Engineer: The target is a DUF6169 family protein from Dyadobacter.

Its sequence is: MAEIYLYWIDPKTRIYHFHTIHGIEFKIIIVNDRSWFPYNPEFTDVFTFEVSAVPKSRFRDPKIQATITDIVSKRIIVNPEMIITYHCDDADGKARSRNRKFDAWHQLVSQEEIHKYNREVIYQDELFYSSLLIHRDNTRYKRAIEIYYSGDKDVTDKFDLD

The starting minibinder is: MLSYAIMALFGALSMRDFRKIFINSSDRSIEILEELEEINEEMFDAKSAEEALDALKRMQEIHREKLRGEPDYERIERKFERAIKELEKQ

In silico complex, binder last:
Amino acid sequence: MAEIYLYWIDPKTRIYHFHTIHGIEFKIIIVNDRSWFPYNPEFTDVFTFEVSAVPKSRFRDPKIQATITDIVSKRIIVNPEMIITYHCDDADGKARSRNRKFDAWHQLVSQEEIHKYNREVIYQDELFYSSLLIHRDNTRYKRAIEIYYSGDKDVTDKFDLD
Amino acid sequence: MLSYAIMALFGALSMRDFRKIFINSSDRSIEILEELEEINEEMFDAKSAEEALDALKRMQEIHREKLRGEPDYERIERKFERAIKELEKQ
């Protein structure tokens, strides 16, 4: 079992907060985002998250990853209908590194209960990564994966619009 | 009909940019983020290119009126301009 930092949620902003022993303030927000599920109104519990760390640090601190994992995975475990998506661009050249950190987060939770799916998207010569986390008991599991990988919506092919 | 890939990309990237603004600001109203999320939902379920374009322009207006001083303002404006141009081709 991984140790985690004590975290709290600010009810006014809905931001999760924790501080590391190295003086870094982490902020995490989890919000509705149905961007990948257009025209599918039955998918109401689709969320994404963003993480901020100030100041930036390259200190290796496994409690950081464990803490963020606890925050995110508890939302899905408490509500198996929740779907979490994550999207990043490669504007700073670090999209693959961020995606690998997200994969490592998934390995810290029960992989039997929470499944992860990935896509790569190229738009106007910029690479984007997308990931989807879904509970195995989600009642819309198969439909969600079908929409995420839609046969009429291969994101790479559709995004070549110029 | 509207291209789902275009809508999915612009919606996800637009809301990601806005969420980064709010997570990094101590004095921004969450009501602004909620308004943007509501408009983004209208865009996703638009029944015509005209409805989708209207929603996108309303998001851009909020960005110009309420978020002008934020980091990445010009980059975000270029994204809106591209998205509007693409929808006008529809």

All structures and binding outcomes here are computed predictions, not measurements.

What does the binder mutant Y4F/I6F do?

Analyst: Predicted binding is about the same, so the starting design stays. In the binder's first helix, F4 lacks tyrosine's hydroxyl and keeps target P38 but loses Y39. Binder I6 rests against target L161, whereas the larger F6 only grazes target Y123.

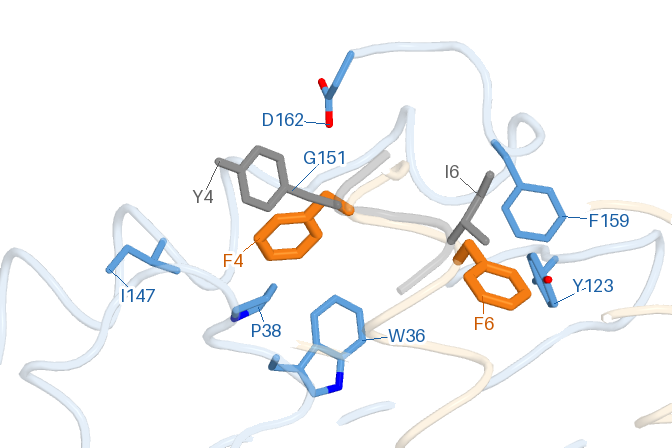
Y4F/I6F near target P38 and Y123, with old side chains gray, new ones orange and target residues blue. In every panel, a dashed line is a polar contact in that particular model; only those that persist from model to model count as bonds in the text.

Engineer: What about I6T alone?

Analyst: It comes out level with the start and is not kept. The small, polar threonine trades target L161 for Y123, while binder L9 loses target F159. Position 6 appears not to need a large hydrophobic side chain.

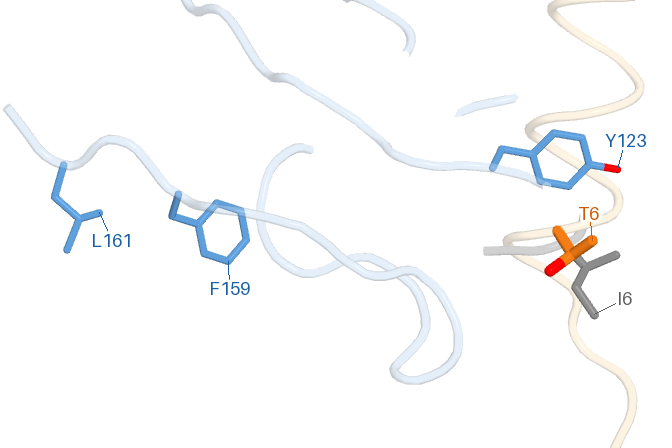
I6T beside target Y123, F159 and L161.

Engineer: How does R82N fare, in the fifth helix?

Analyst: The prediction hardly moves. Binder R82 hydrogen-bonds to target Q124, and the shorter asparagine finds no lasting partner, which suggests that this bond is dispensable.

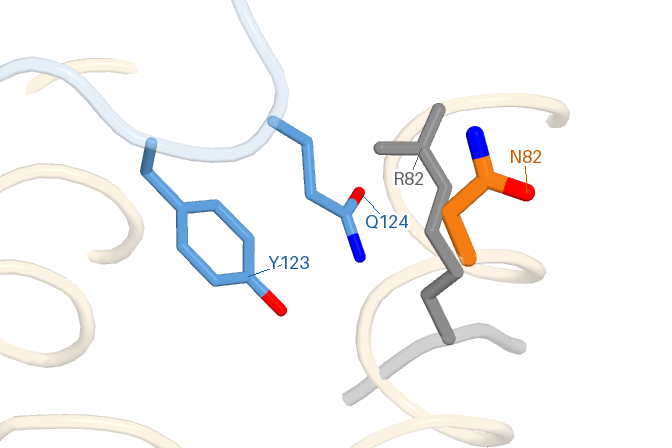
R82N with target Y123 and Q124.

Engineer: And L2M, near the start of the chain?

Analyst: Predicted binding is essentially unchanged. Binder L2 has no consistent contact with the target, and the flexible methionine merely brushes target D154 and K158.

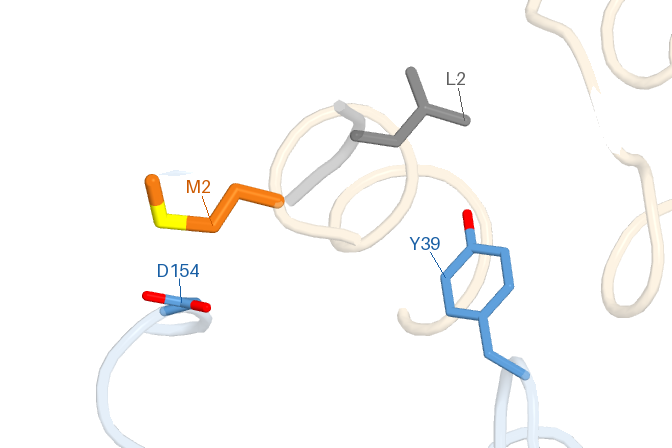
L2M near target Y39 and D154.

Engineer: What happens with L9I?

Analyst: It ties with the start, which remains the best design so far. Leucine in the first helix lies against target Y123 and F159, while isoleucine meets target W36, Y123 and F128. Binder R16 also loses its salt bridge to target D89, so gains and losses may cancel.

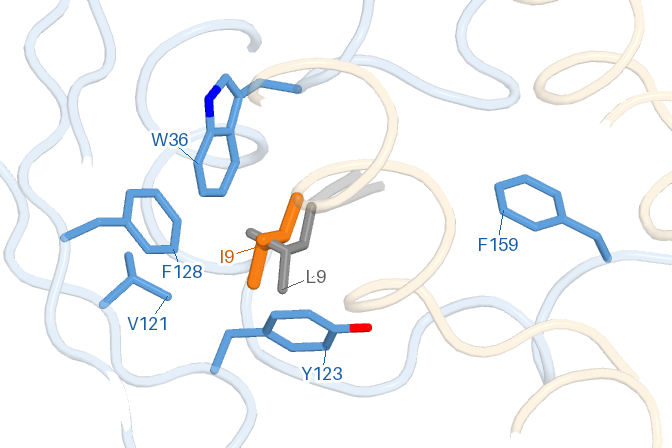
L9I among target W36, Y123, F128 and F159.

Engineer: What does G11M/I23Q give?

Analyst: This mutant is predicted to bind more weakly and is dropped. Beforehand, binder G11 skims target S35, and binder I23, in the second helix, nestles against target strand residues K27 to I29 and E50 to S52. The mutant cannot be placed reliably, so its contacts are unknown. A polar glutamine may suit that patch poorly, but the added bulk at 11 could also be responsible.

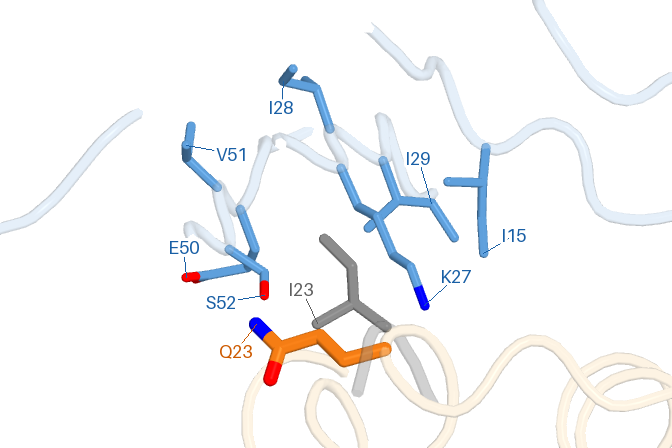
I23Q with target K27, I29, E50 and S52.

Engineer: And I23L at that same position?

Analyst: It comes out ahead in the prediction and becomes the best design so far. Leucine covers much the same strand patch, reaches target I15 and makes a backbone hydrogen bond to target K27. It stays hydrophobic but branches farther from the backbone, which may seat the helix better in this setting.

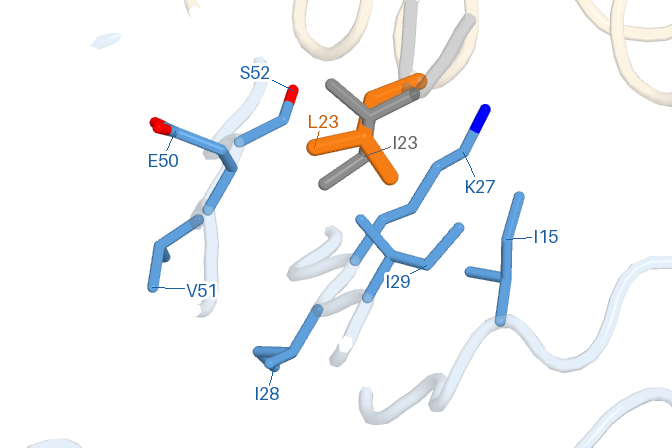
I23L against target I15, K27, I29 and V51.

Engineer: What does adding R19A do?

Analyst: It is predicted to boost binding, so R19A/I23L is carried forward. Binder R19, in the second helix, touches target V31, D33 and E50 and forms a salt bridge with D33. Alanine keeps only V31. The binder shifts, however: its M15 backbone bonds to target D33, and its M1 and F10 reach target Y39 and F128, respectively. Removing the long arginine may allow a fit worth more than the salt bridge.

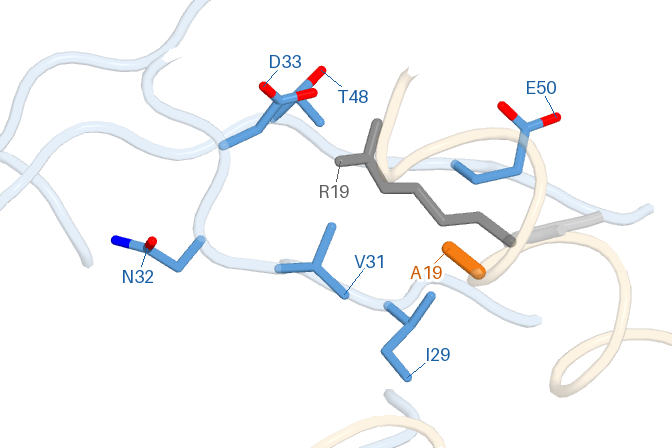
R19A near target V31, D33 and E50.

Engineer: How about L9V/E37K?

Analyst: Predicted binding is weaker, and neither edit stays. Binder L9 now sits against target W36 and G151, but valine has no stable contact in the shifted pose. In the third helix, binder E37 forms a salt bridge with target R14 and a hydrogen bond to the backbone of target N32. Lysine loses both, plausibly because its positive charge suits neither. Either edit could account for the decline.

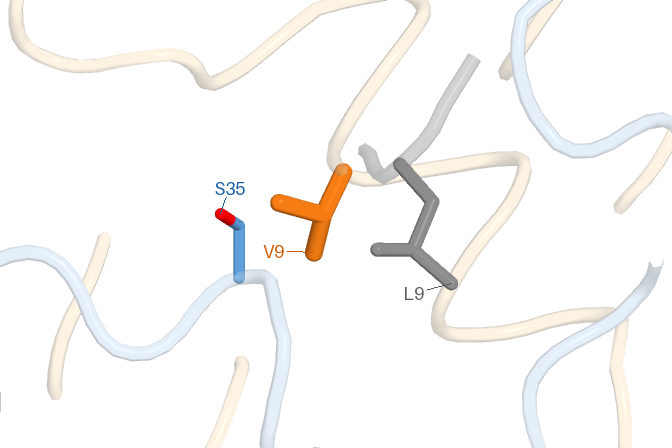
L9V near target S35, with the old binder laid onto the new pose.

Engineer: What comes of I30K/E37Q?

Analyst: It falls behind in the prediction. Binder I30, also in the third helix, leans on target T13 and R14, whereas lysine bonds to the backbone of target K12. Binder Q37 keeps the bond to target N32 but, being neutral, loses the salt bridge to R14. Both edits thus give up contact with that arginine, a possible explanation, though the pose moves too.

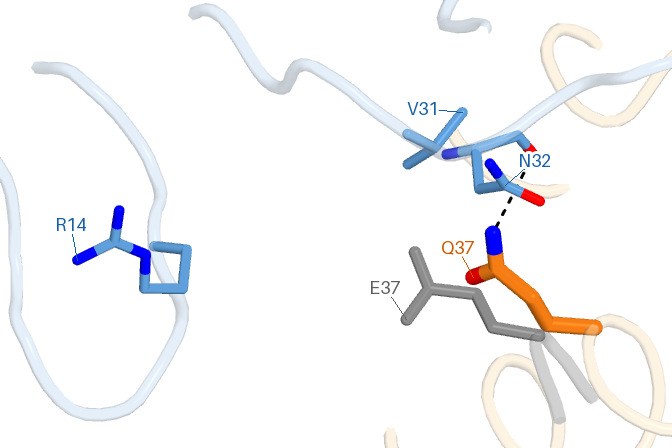
E37Q beside target R14, V31 and N32.

Engineer: And R16L/E37Q?

Analyst: This pair is predicted to bind far more weakly. From the second helix, binder R16 forms a salt bridge with target E50 and hydrogen bonds to target Y86 and the backbones of F49 and H87. Leucine touches target T48 and E50, but its side chain can make none of those bonds. Binder Q37 now only grazes target V31 and N32. Losing the arginine probably matters, although no mutant isolates it.

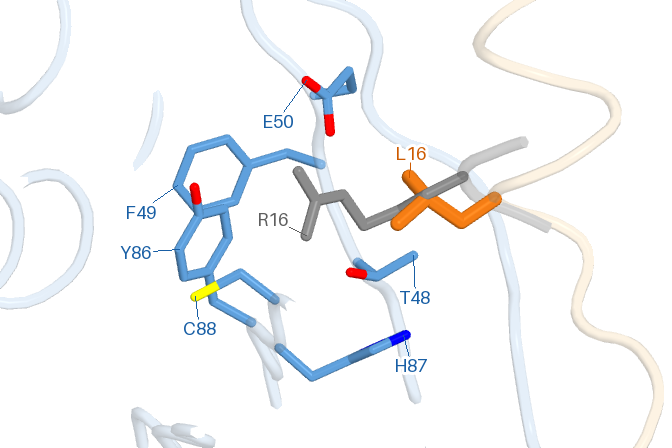
R16L among target T48, F49, E50, Y86 and H87.

Engineer: What does G11L change?

Analyst: Predicted binding holds steady, leaving R19A/I23L the best design so far. Glycine only skims target F128 at this stage, while leucine settles against target W36. As the pose shifts, binder L9 loses W36, so the first helix may simply exchange one hydrophobic contact for another.

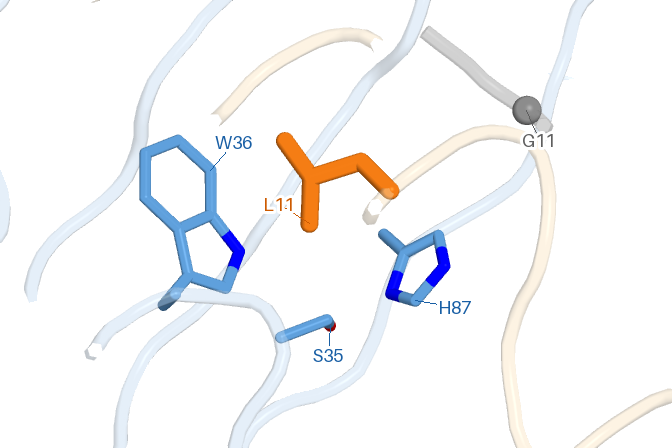
G11L near target S35, W36 and H87, with the old binder laid onto the new pose.

Engineer: How does L23I/E41N do?

Analyst: It is predicted to bind more tightly and becomes the best design so far. The restored isoleucine keeps the strand patch except for target I15. In the third helix, binder E41 has a salt bridge with target R34. The shorter, neutral asparagine instead hydrogen-bonds to target N32 and R34, with a backbone bond to R34 as well. The binder repositions, and its S3 and Y4 backbones bond to target Y39. Since leucine was favored earlier, E41N is a plausible source of the gain, but the edits are not separated.

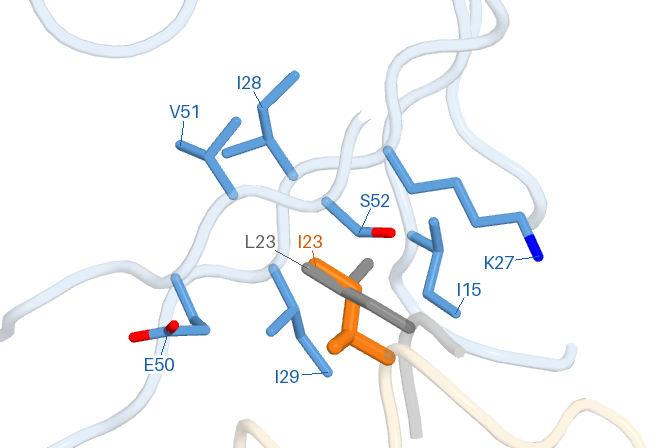
L23I with target I15, K27, I29 and V51.

Engineer: What about M7Q?

Analyst: It makes little predicted difference and is not adopted. Binder M7, in the first helix, contacts target P38 and Y39. Glutamine loses P38 but retains both the packing and the backbone bond with Y39, which may be enough.

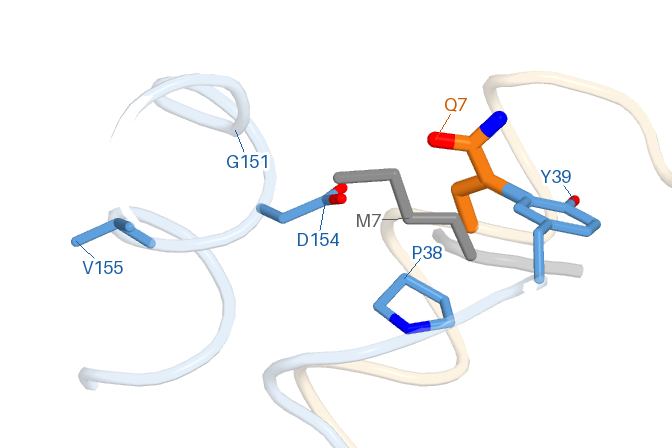
M7Q beside target P38 and Y39.

Engineer: What is the result for M15F/E37D?

Analyst: It comes out far behind in the prediction. Binder M15, in the second helix, lies on target N32 and D33, while phenylalanine meets target V31 in an altered pose. Binder D37 keeps the negative charge yet loses the bonds to target R14 and N32. Aspartate may be too short to reach them, though the rigid ring at 15 could contribute.

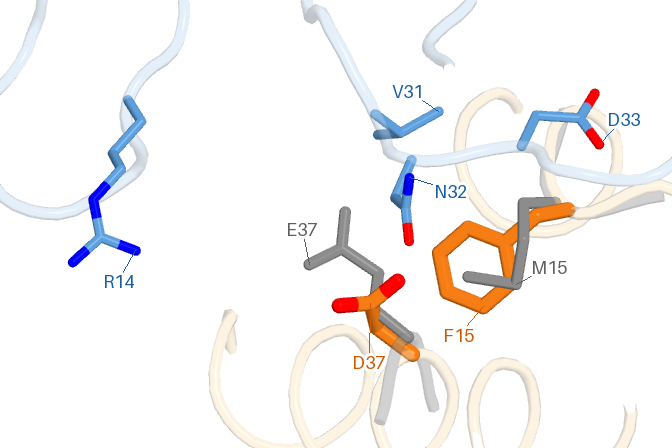
M15F/E37D near target R14, V31, N32 and D33.

Engineer: And I23F/N40R?

Analyst: Predicted binding is much weaker. Phenylalanine still covers the strand patch and adds target I15, and binder position 40 goes from brushing target R34 to a salt bridge with target D33. Those local contacts do not explain the result. The larger side chains may displace the binder, whose S3 and Y4 lose their bonds to target Y39.

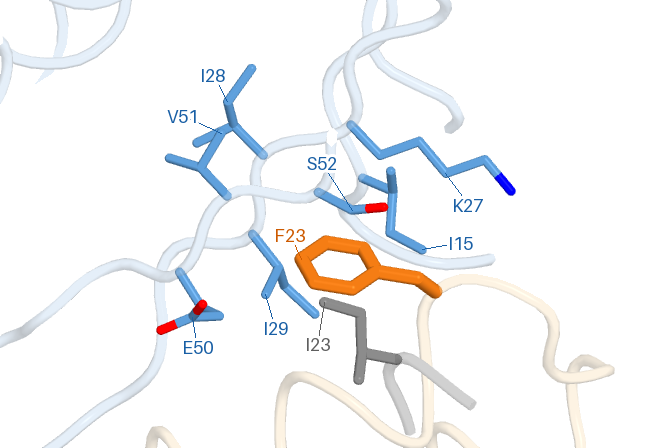
I23F against target I15, K27, I29 and E50.

Engineer: What does E37P do?

Analyst: It is predicted to diminish binding sharply. Proline still touches target N32 but loses the hydrogen bond to its backbone and the salt bridge to target R14, and the pose shifts. This single edit shows that position 37 matters in the prediction, although proline may distort the third helix as well as remove those bonds.

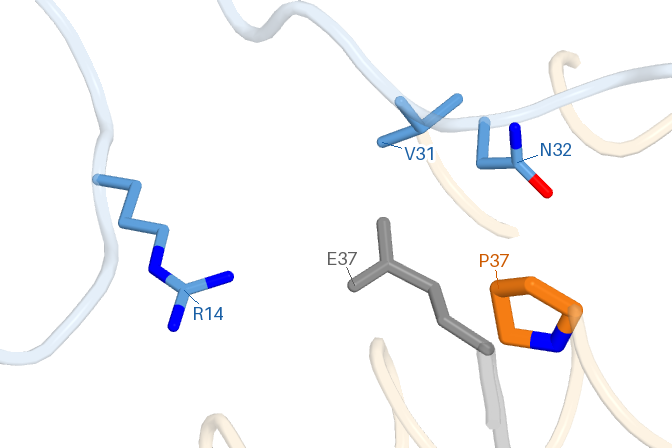
E37P beside target R14, V31 and N32.

Engineer: How about Y4H?

Analyst: It comes out about even and is not kept. Histidine packs against target Y39 where tyrosine meets target D154. The backbone bond to Y39 survives, consistent with a position that accepts different rings.

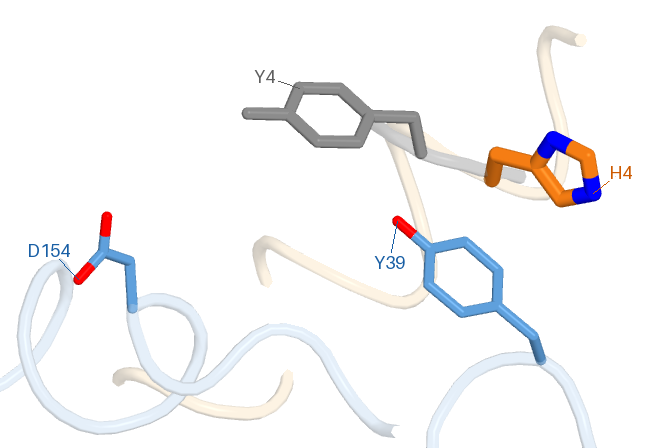
Y4H with target Y39 and D154.

Engineer: Which design is best overall?

Analyst: The one carrying R19A/E41N, with position 23 back at isoleucine. It is predicted to bind far more tightly than the start, and its modelled interface is confident.

Its sequence is: MLSYAIMALFGALSMRDFAKIFINSSDRSIEILEELEEINNEMFDAKSAEEALDALKRMQEIHREKLRGEPDYERIERKFERAIKELEKQ

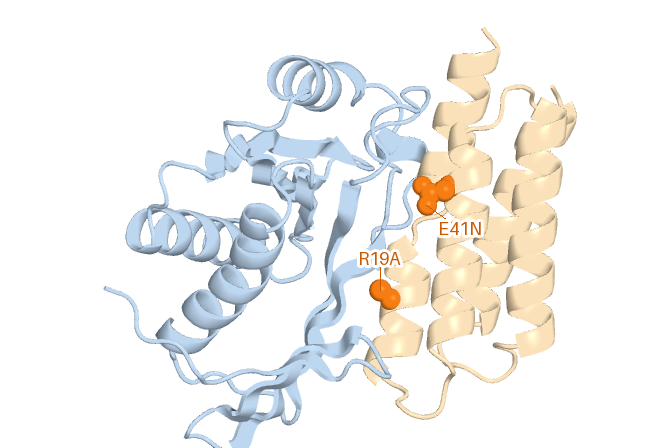
The whole final complex, with the target pale blue, the binder pale orange and side chains that differ from the start as orange spheres.

Engineer: What does this target want from a binder?

Analyst: The predictions favor an interface carried by the binder's second and third helices. On the second, they favor arginine at 16 bonding to target E50 and H87, a small alanine at 19 over target V31, and isoleucine or leucine at 23 on the strands around target I29 and V51.

On the third, they favor isoleucine at 30 against target T13 and R14, glutamate at 37 spanning target R14 and N32, and asparagine at 41 bonding to target N32 and R34. The first helix makes backbone bonds to target Y39, and many of its side chains appear interchangeable.

The predictions argue against replacing binder E37, since every mutant that does so falls behind. Leucine at 16 and glutamine or phenylalanine at 23 also look unfavorable, though that evidence, like the evidence for positions 30 and 41, comes only from paired edits.